The starting design is a nanobody against a DUF4258 domain-containing protein from Acetobacterium, and it sits on the target with all three CDR loops and part of its framework.

Target sequence: MKIEDLRGLYEKDVVFFTQHVIERCKQRNIRPKHIRIAVMSGSIIEDYPDDFLTPSCLILGYIAPDTPLHIVIASNGESAKIVTAYYPDPDKWMSDMKTRKEFEQ

Starting design: QVQLQESGGGLVQAGGSLRLSCAASGYIDYVFVGGWYRQAPGKEREFVAAINLEGSTNYADSVKGRFTISRDNAKNTVYLQMNSLKPEDTAVYYCAALIVTRTYVDLYWGQGTQVTVSS

The predicted pose of the binder on its target:
Amino acid sequence: MKIEDLRGLYEKDVVFFTQHVIERCKQRNIRPKHIRIAVMSGSIIEDYPDDFLTPSCLILGYIAPDTPLHIVIASNGESAKIVTAYYPDPDKWMSDMKTRKEFEQ
Amino acid sequence: QVQLQESGGGLVQAGGSLRLSCAASGYIDYVFVGGWYRQAPGKEREFVAAINLEGSTNYADSVKGRFTISRDNAKNTVYLQMNSLKPEDTAVYYCAALIVTRTYVDLYWGQGTQVTVSS
Repeated sequence: MKIEDLRGLYEKDVVFFTQHVIERCKQRNIRPKHIRIAVMSGSIIEDYPDDFLTPSCLILGYIAPDTPLHIVIASNGESAKIVTAYYPDPDKWMSDMKTRKEFEQ
Repeated sequence: QVQLQESGGGLVQAGGSLRLSCAASGYIDYVFVGGWYRQAPGKEREFVAAINLEGSTNYADSVKGRFTISRDNAKNTVYLQMNSLKPEDTAVYYCAALIVTRTYVDLYWGQGTQVTVSS
């Protein structure tokens, strides 16, 4: 997936949330505007296996200079769905917030 | 910690059926995508089937119409129903799952379960 394509979907207003994601983001104090900020200024740091039905990726973005956000997003090229968003755990990620500290737990 | 546990493999005659299960355990939010891969002796591991959180499925051409993947989100479990089995389906079957937690996402693999189809 290319980050520019995902940004285009945001501009077309075809990026959607499931009810499950809405509830989890609410509990984590992550608003849809934070996710948009992170996608518009962020980068794709992992692509997931394309054997799966819908291409998906992990995005790292910053909603403030010291506040990283991870977003998993899936897209068929015409629309996208936010799968999850979370503040990355520094016990799992190196200080760059894109390199994993451990492969398996 | 997140773990995948496979079950349901075994020996079956050609034309028979088996159902594989893959249960995810640990501190997880949900299984985003679950799937099955297989590896026969002397061959590369190959994709078999996958199912996403919403129930959309994808199958390798070699198993379409014979295998059905499904999931139970309440149990964080993915199933592979294998019908009309052929000797060519003999392989170790591995569960794979992209699992979401509160602060982490990763791809996990099961230990593998042997499926042997005798003629």

All structures here are models, and every statement about binding is a prediction drawn from the modelled interface, not a measurement.

CDR1 lies against the target's helical residues H20, R24 and R28 and reaches its strand residue V83. CDR2 and the framework meet the target loop from D51 to L53. CDR3 crosses the target's strands to its loop residues D89, K92, W93 and R100. Replacements are always in the binder, and each mutant is compared with the working design, the best so far.

V100D changes a CDR3 valine that rests on target T84. Predicted affinity is higher, and the mutant becomes the working design. The aspartate stays against T84, hydrogen-bonds to it and forms a salt bridge with target R28. It probably helps by satisfying polar neighbours that valine cannot.

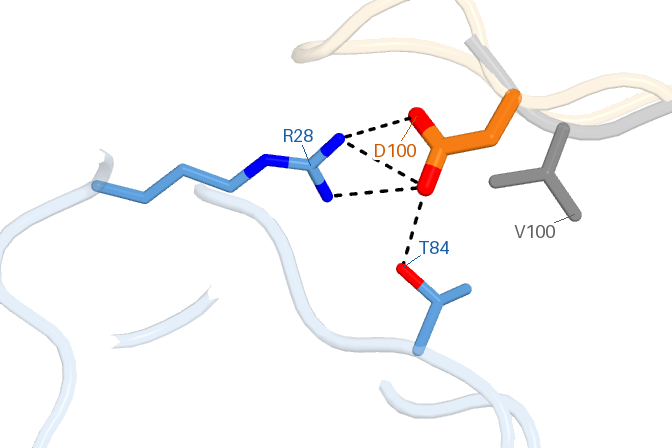
V100D beside target R28 and T84, with the old side chain gray, the new one orange and target residues blue. These views use one predicted model apiece and draw its polar contacts as dashes; the description keeps to bonds found in a majority of the models.

D106E lengthens a CDR3 aspartate that lies against target R100 in a salt bridge. The result is a predicted loss, so D106 stays. Glutamate still touches the arginine but loses the bridge, which suggests that the extra methylene misplaces the charge.

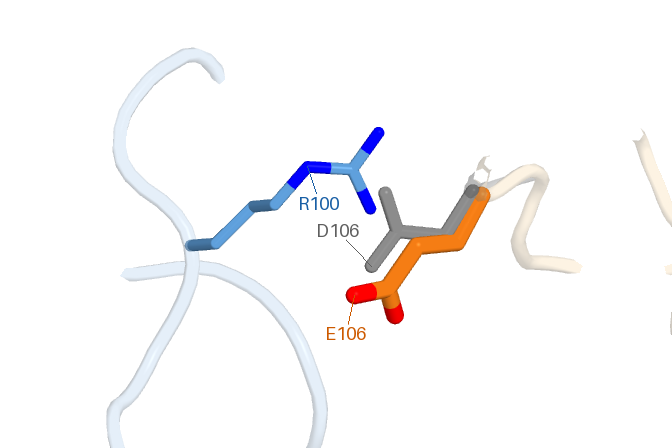
D106E next to target R100.

In CDR3, T103D replaces a threonine that contacts target D89, their backbones joined by a hydrogen bond. This is expected to hurt and is dropped. The backbone bond survives and a salt bridge to target K92 appears, but the new carboxylate sits near that of D89. Repulsion may outweigh the added bridge.

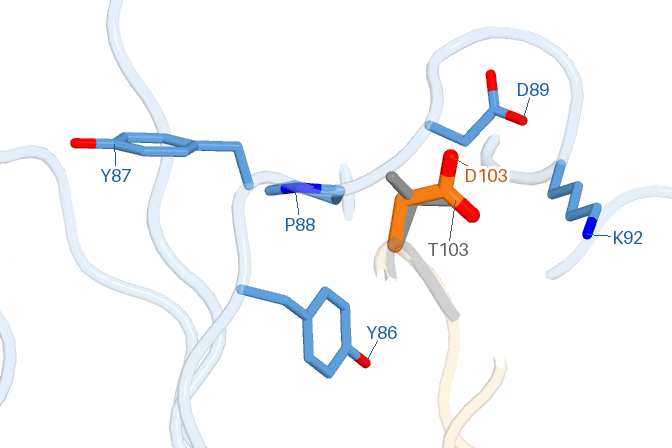
T103D with target Y86, Y87, P88, D89 and K92.

Y104S removes a CDR3 ring that lies against target K92, W93 and R100 and hydrogen-bonds to that arginine. Predicted affinity is lower, and the replacement is set aside. Serine touches K92 and bonds to W93 but no longer reaches R100. Binder D106 gains a salt bridge to target K92, apparently too little to offset the lost packing.

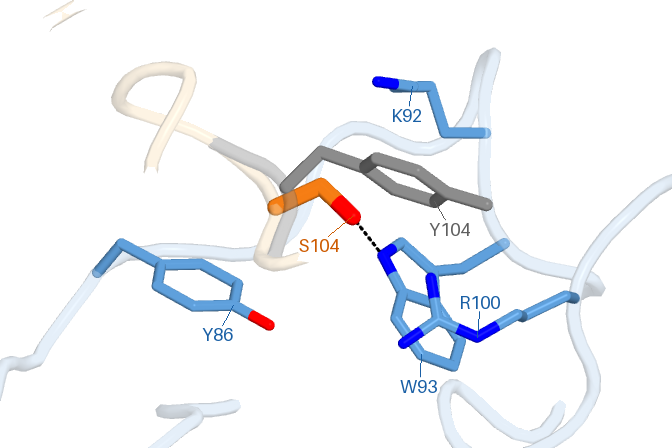
Y104S among target Y86, K92, W93 and R100.

Y30D acts on CDR1, where the tyrosine touches target H20 and R24 and hydrogen-bonds to target T84 and the V83 backbone. It brings a predicted gain and is carried forward. Aspartate hydrogen-bonds to H20 and takes over the salt bridge to R24 from binder D29. A short acid seems to suit this basic patch better than a ring.

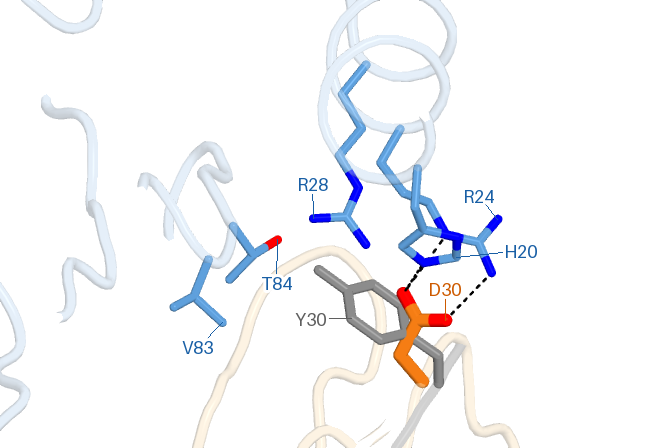
Y30D with target H20, R24, R28, V83 and T84.

Y104R puts a positive charge in place of the tyrosine against target K92, W93 and R100. The predicted loss is large, and the working design is unchanged. Arginine keeps those neighbours and bonds to the target backbone at K92 and K101, but its charge lies close to R100. Repulsion is a likely cause, along with loss of the backbone bond between binder T103 and target D89.

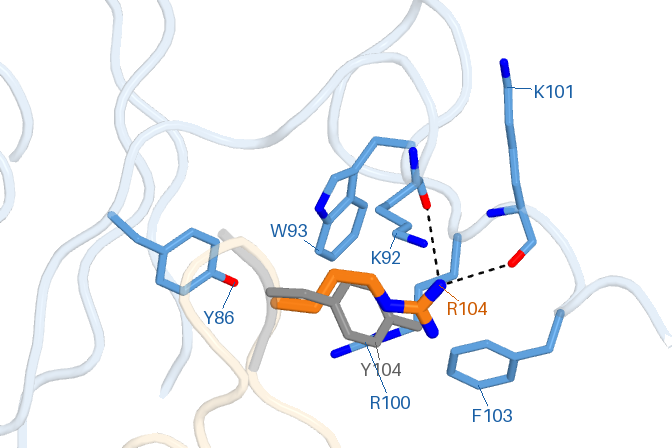
Y104R surrounded by target K92, W93, R100, K101 and F103.

D29I/T103V alters two loops. Binder D29 forms a salt bridge with target R28 and contacts target R24, while binder T103 pairs with target D89. Predicted affinity is far lower, and neither replacement is kept. The mutant cannot be placed reliably on the target, so there are no contacts to interpret, and neither change can be blamed alone.

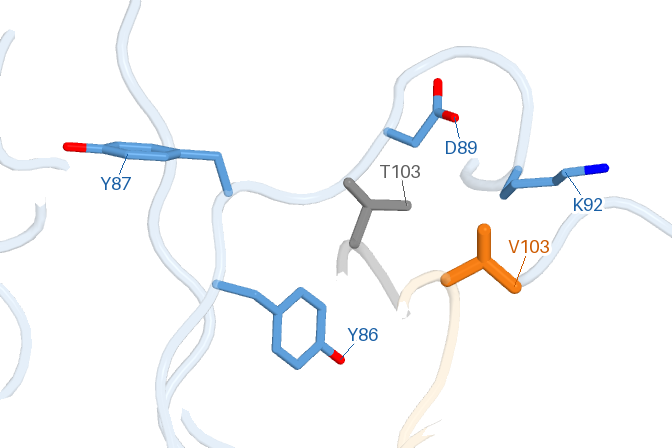
The T103V site with target Y86, Y87, D89 and K92.

D30W swaps the aspartate bonded to target H20 and R24 for a large aromatic. It is expected to hurt, so D30 remains. Tryptophan lies against both residues without bonding to either. Binder D29 recovers its bridge to R24, but this seems not to replace the polar contacts lost at position 30.

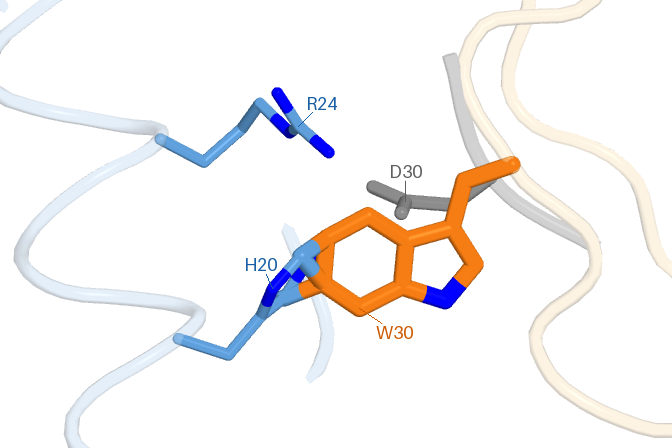
D30W beside target H20 and R24.

D29Q removes the charge from the residue that touches target R24 and forms a salt bridge with target R28. Predicted affinity is about the same, and the working design keeps D29. Glutamine preserves the R24 contacts and hydrogen-bonds to R28, so a neutral polar partner appears sufficient here.

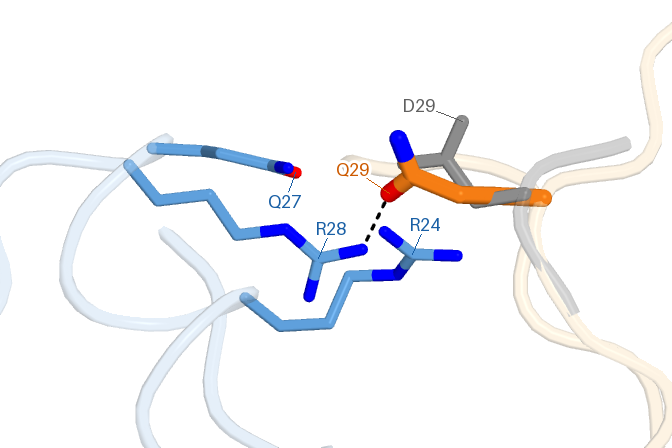
D29Q near target R24, Q27 and R28.

With D30L, an aliphatic side chain replaces the acid that engages target H20 and R24. This gives a large predicted loss and is discarded. Leucine touches only H20, with no hydrogen bond or salt bridge. It also lacks the packing against R24 that tyrosine and tryptophan offer, which may explain the size of the drop.

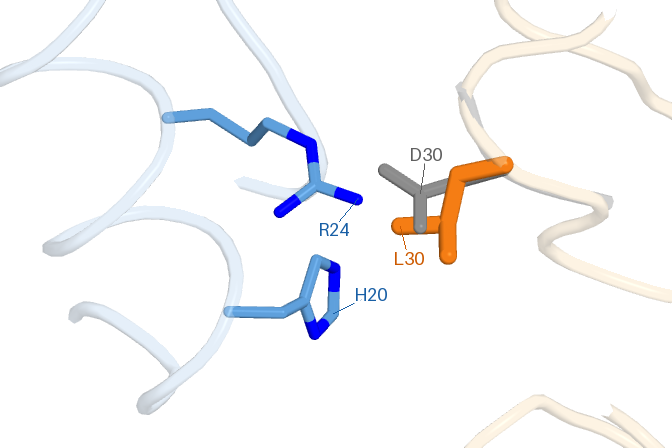
D30L with target H20 and R24.

R102F replaces a CDR3 arginine that only grazes target Q27, R28 and Y86. Predicted affinity is much lower, so R102 stays. Phenylalanine makes similarly faint contact with R28 and Y86, and the contacts do not explain the result.

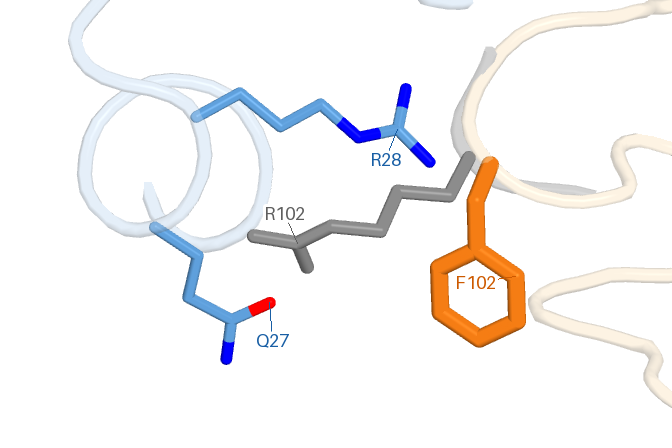
R102F near target Q27 and R28.

V33Y enlarges a CDR1 valine that sits against target F52 and L53. The mutant shows a predicted loss and is not kept. Tyrosine touches the same two residues, leaving no clear cause, though its bulk may fit less comfortably.

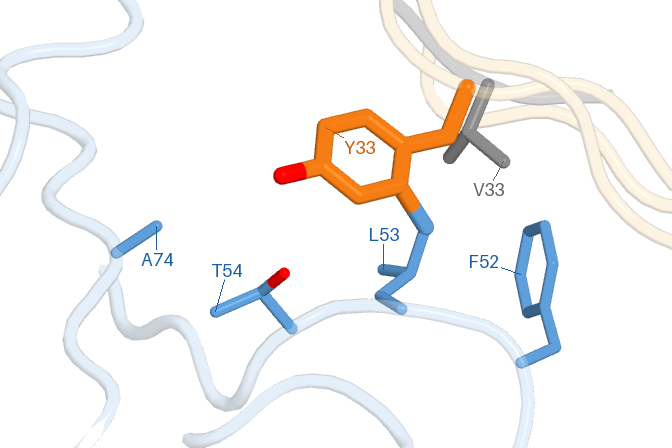
V33Y with target F52, L53, T54 and A74.

Y104P puts proline where the tyrosine meets target K92, W93 and R100. It is expected to hurt badly and is dropped. Proline touches all three but makes no hydrogen bond to R100. Binder T103 also loses its hold on target D89, and binder D100 its hydrogen bond to target T84, suggesting that proline distorts CDR3.

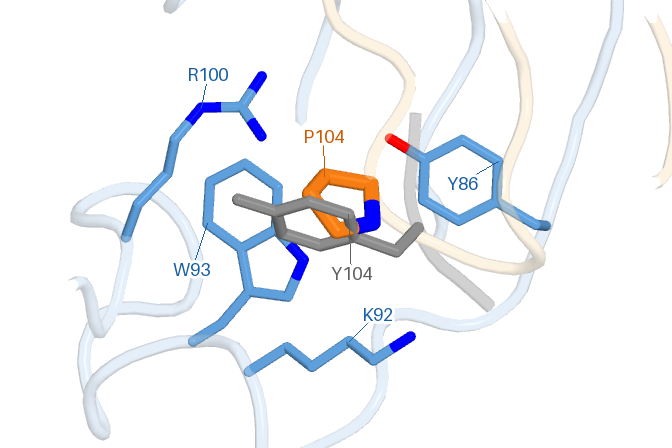
Y104P among target Y86, K92, W93 and R100.

L98Y/Y104N changes two CDR3 residues, a leucine touching target Y48 and the tyrosine against target K92, W93 and R100. Predicted affinity is higher, and both enter the working design. Y98 spans target Y48, F52 and L53, while N104 touches K92 and hydrogen-bonds to W93. Serine makes those same contacts at 104 with a predicted loss, so the wider packing of Y98 may be responsible, but neither replacement is tested alone.

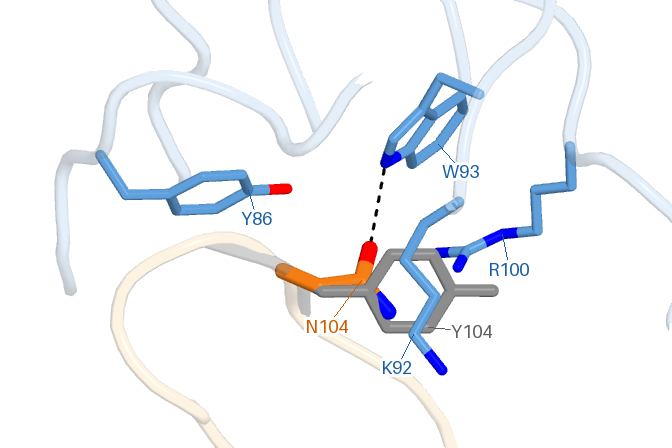
The Y104N site with target Y86, K92, W93 and R100.

F32L trims a CDR1 phenylalanine that contacts target V83. A predicted gain follows, and the leucine is kept. The binder shifts its pose, L32 reaches target F52, V83 and T84, and binder Y98 gains a hydrogen bond to target D51. The smaller side chain probably lets the surfaces settle into a better fit.

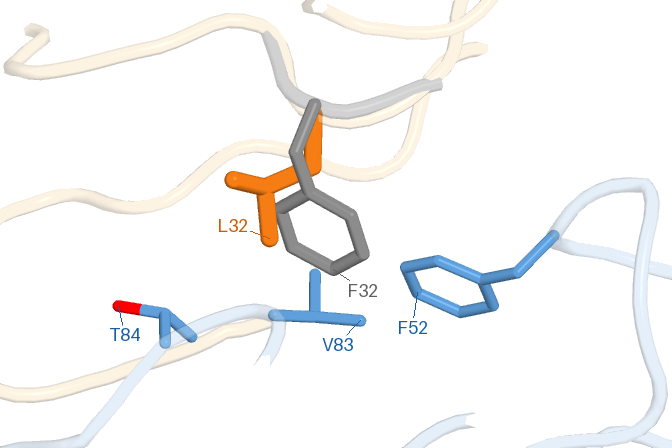
F32L against target F52, V83 and T84.

L53T/D106E changes the binder's CDR2 leucine that rests on target H20 and its aspartate paired with target R100. Predicted affinity is lower, and neither is kept. Threonine finds no stable contact, glutamate only brushes R100, and binder Y98 loses its bond to target D51. The result agrees with D106E alone, while the share of L53T is unknown.

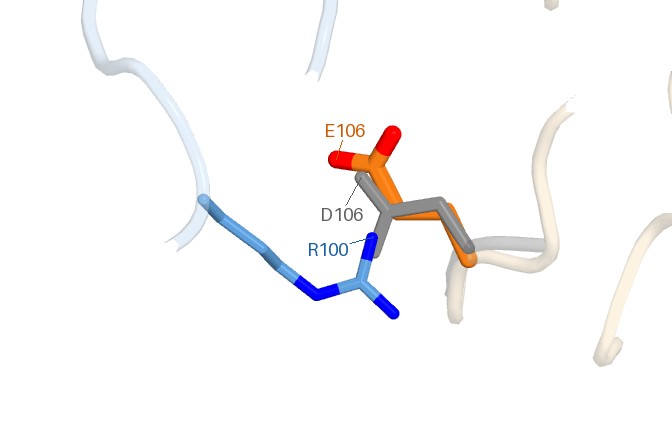
The D106E site beside target R100.

The best design overall is Y30D/F32L/L98Y/V100D/Y104N, with a confidently modelled interface and far higher predicted affinity than the start.

Its sequence: QVQLQESGGGLVQAGGSLRLSCAASGYIDDVLVGGWYRQAPGKEREFVAAINLEGSTNYADSVKGRFTISRDNAKNTVYLQMNSLKPEDTAVYYCAAYIDTRTNVDLYWGQGTQVTVSS

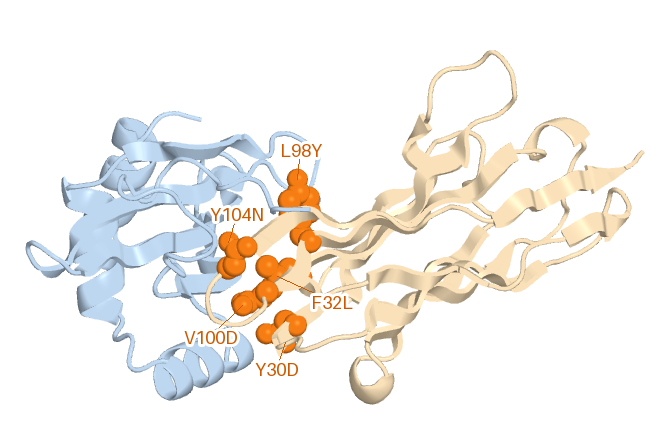
The whole complex, with the target pale blue, the binder pale orange and side chains that differ from the start as orange spheres.

For this target, the predictions favor short acids facing its arginines: binder D30 at target H20 and R24, binder D100 at target R28 and T84, and binder D106 at target R100. Binder position 29 accepts aspartate or glutamine. Around target F52, they favor modest aliphatic side chains, leucine at binder 32 and valine at 33, with tyrosine at 98 as tested alongside asparagine at 104. They also favor keeping binder R102, and T103 with its backbone bond to target D89. The things to avoid in the binder are hydrophobic residues at 30, a longer acid at 106, proline or a lone change to serine at 104, and charges that face their like, such as aspartate at 103 or arginine at 104.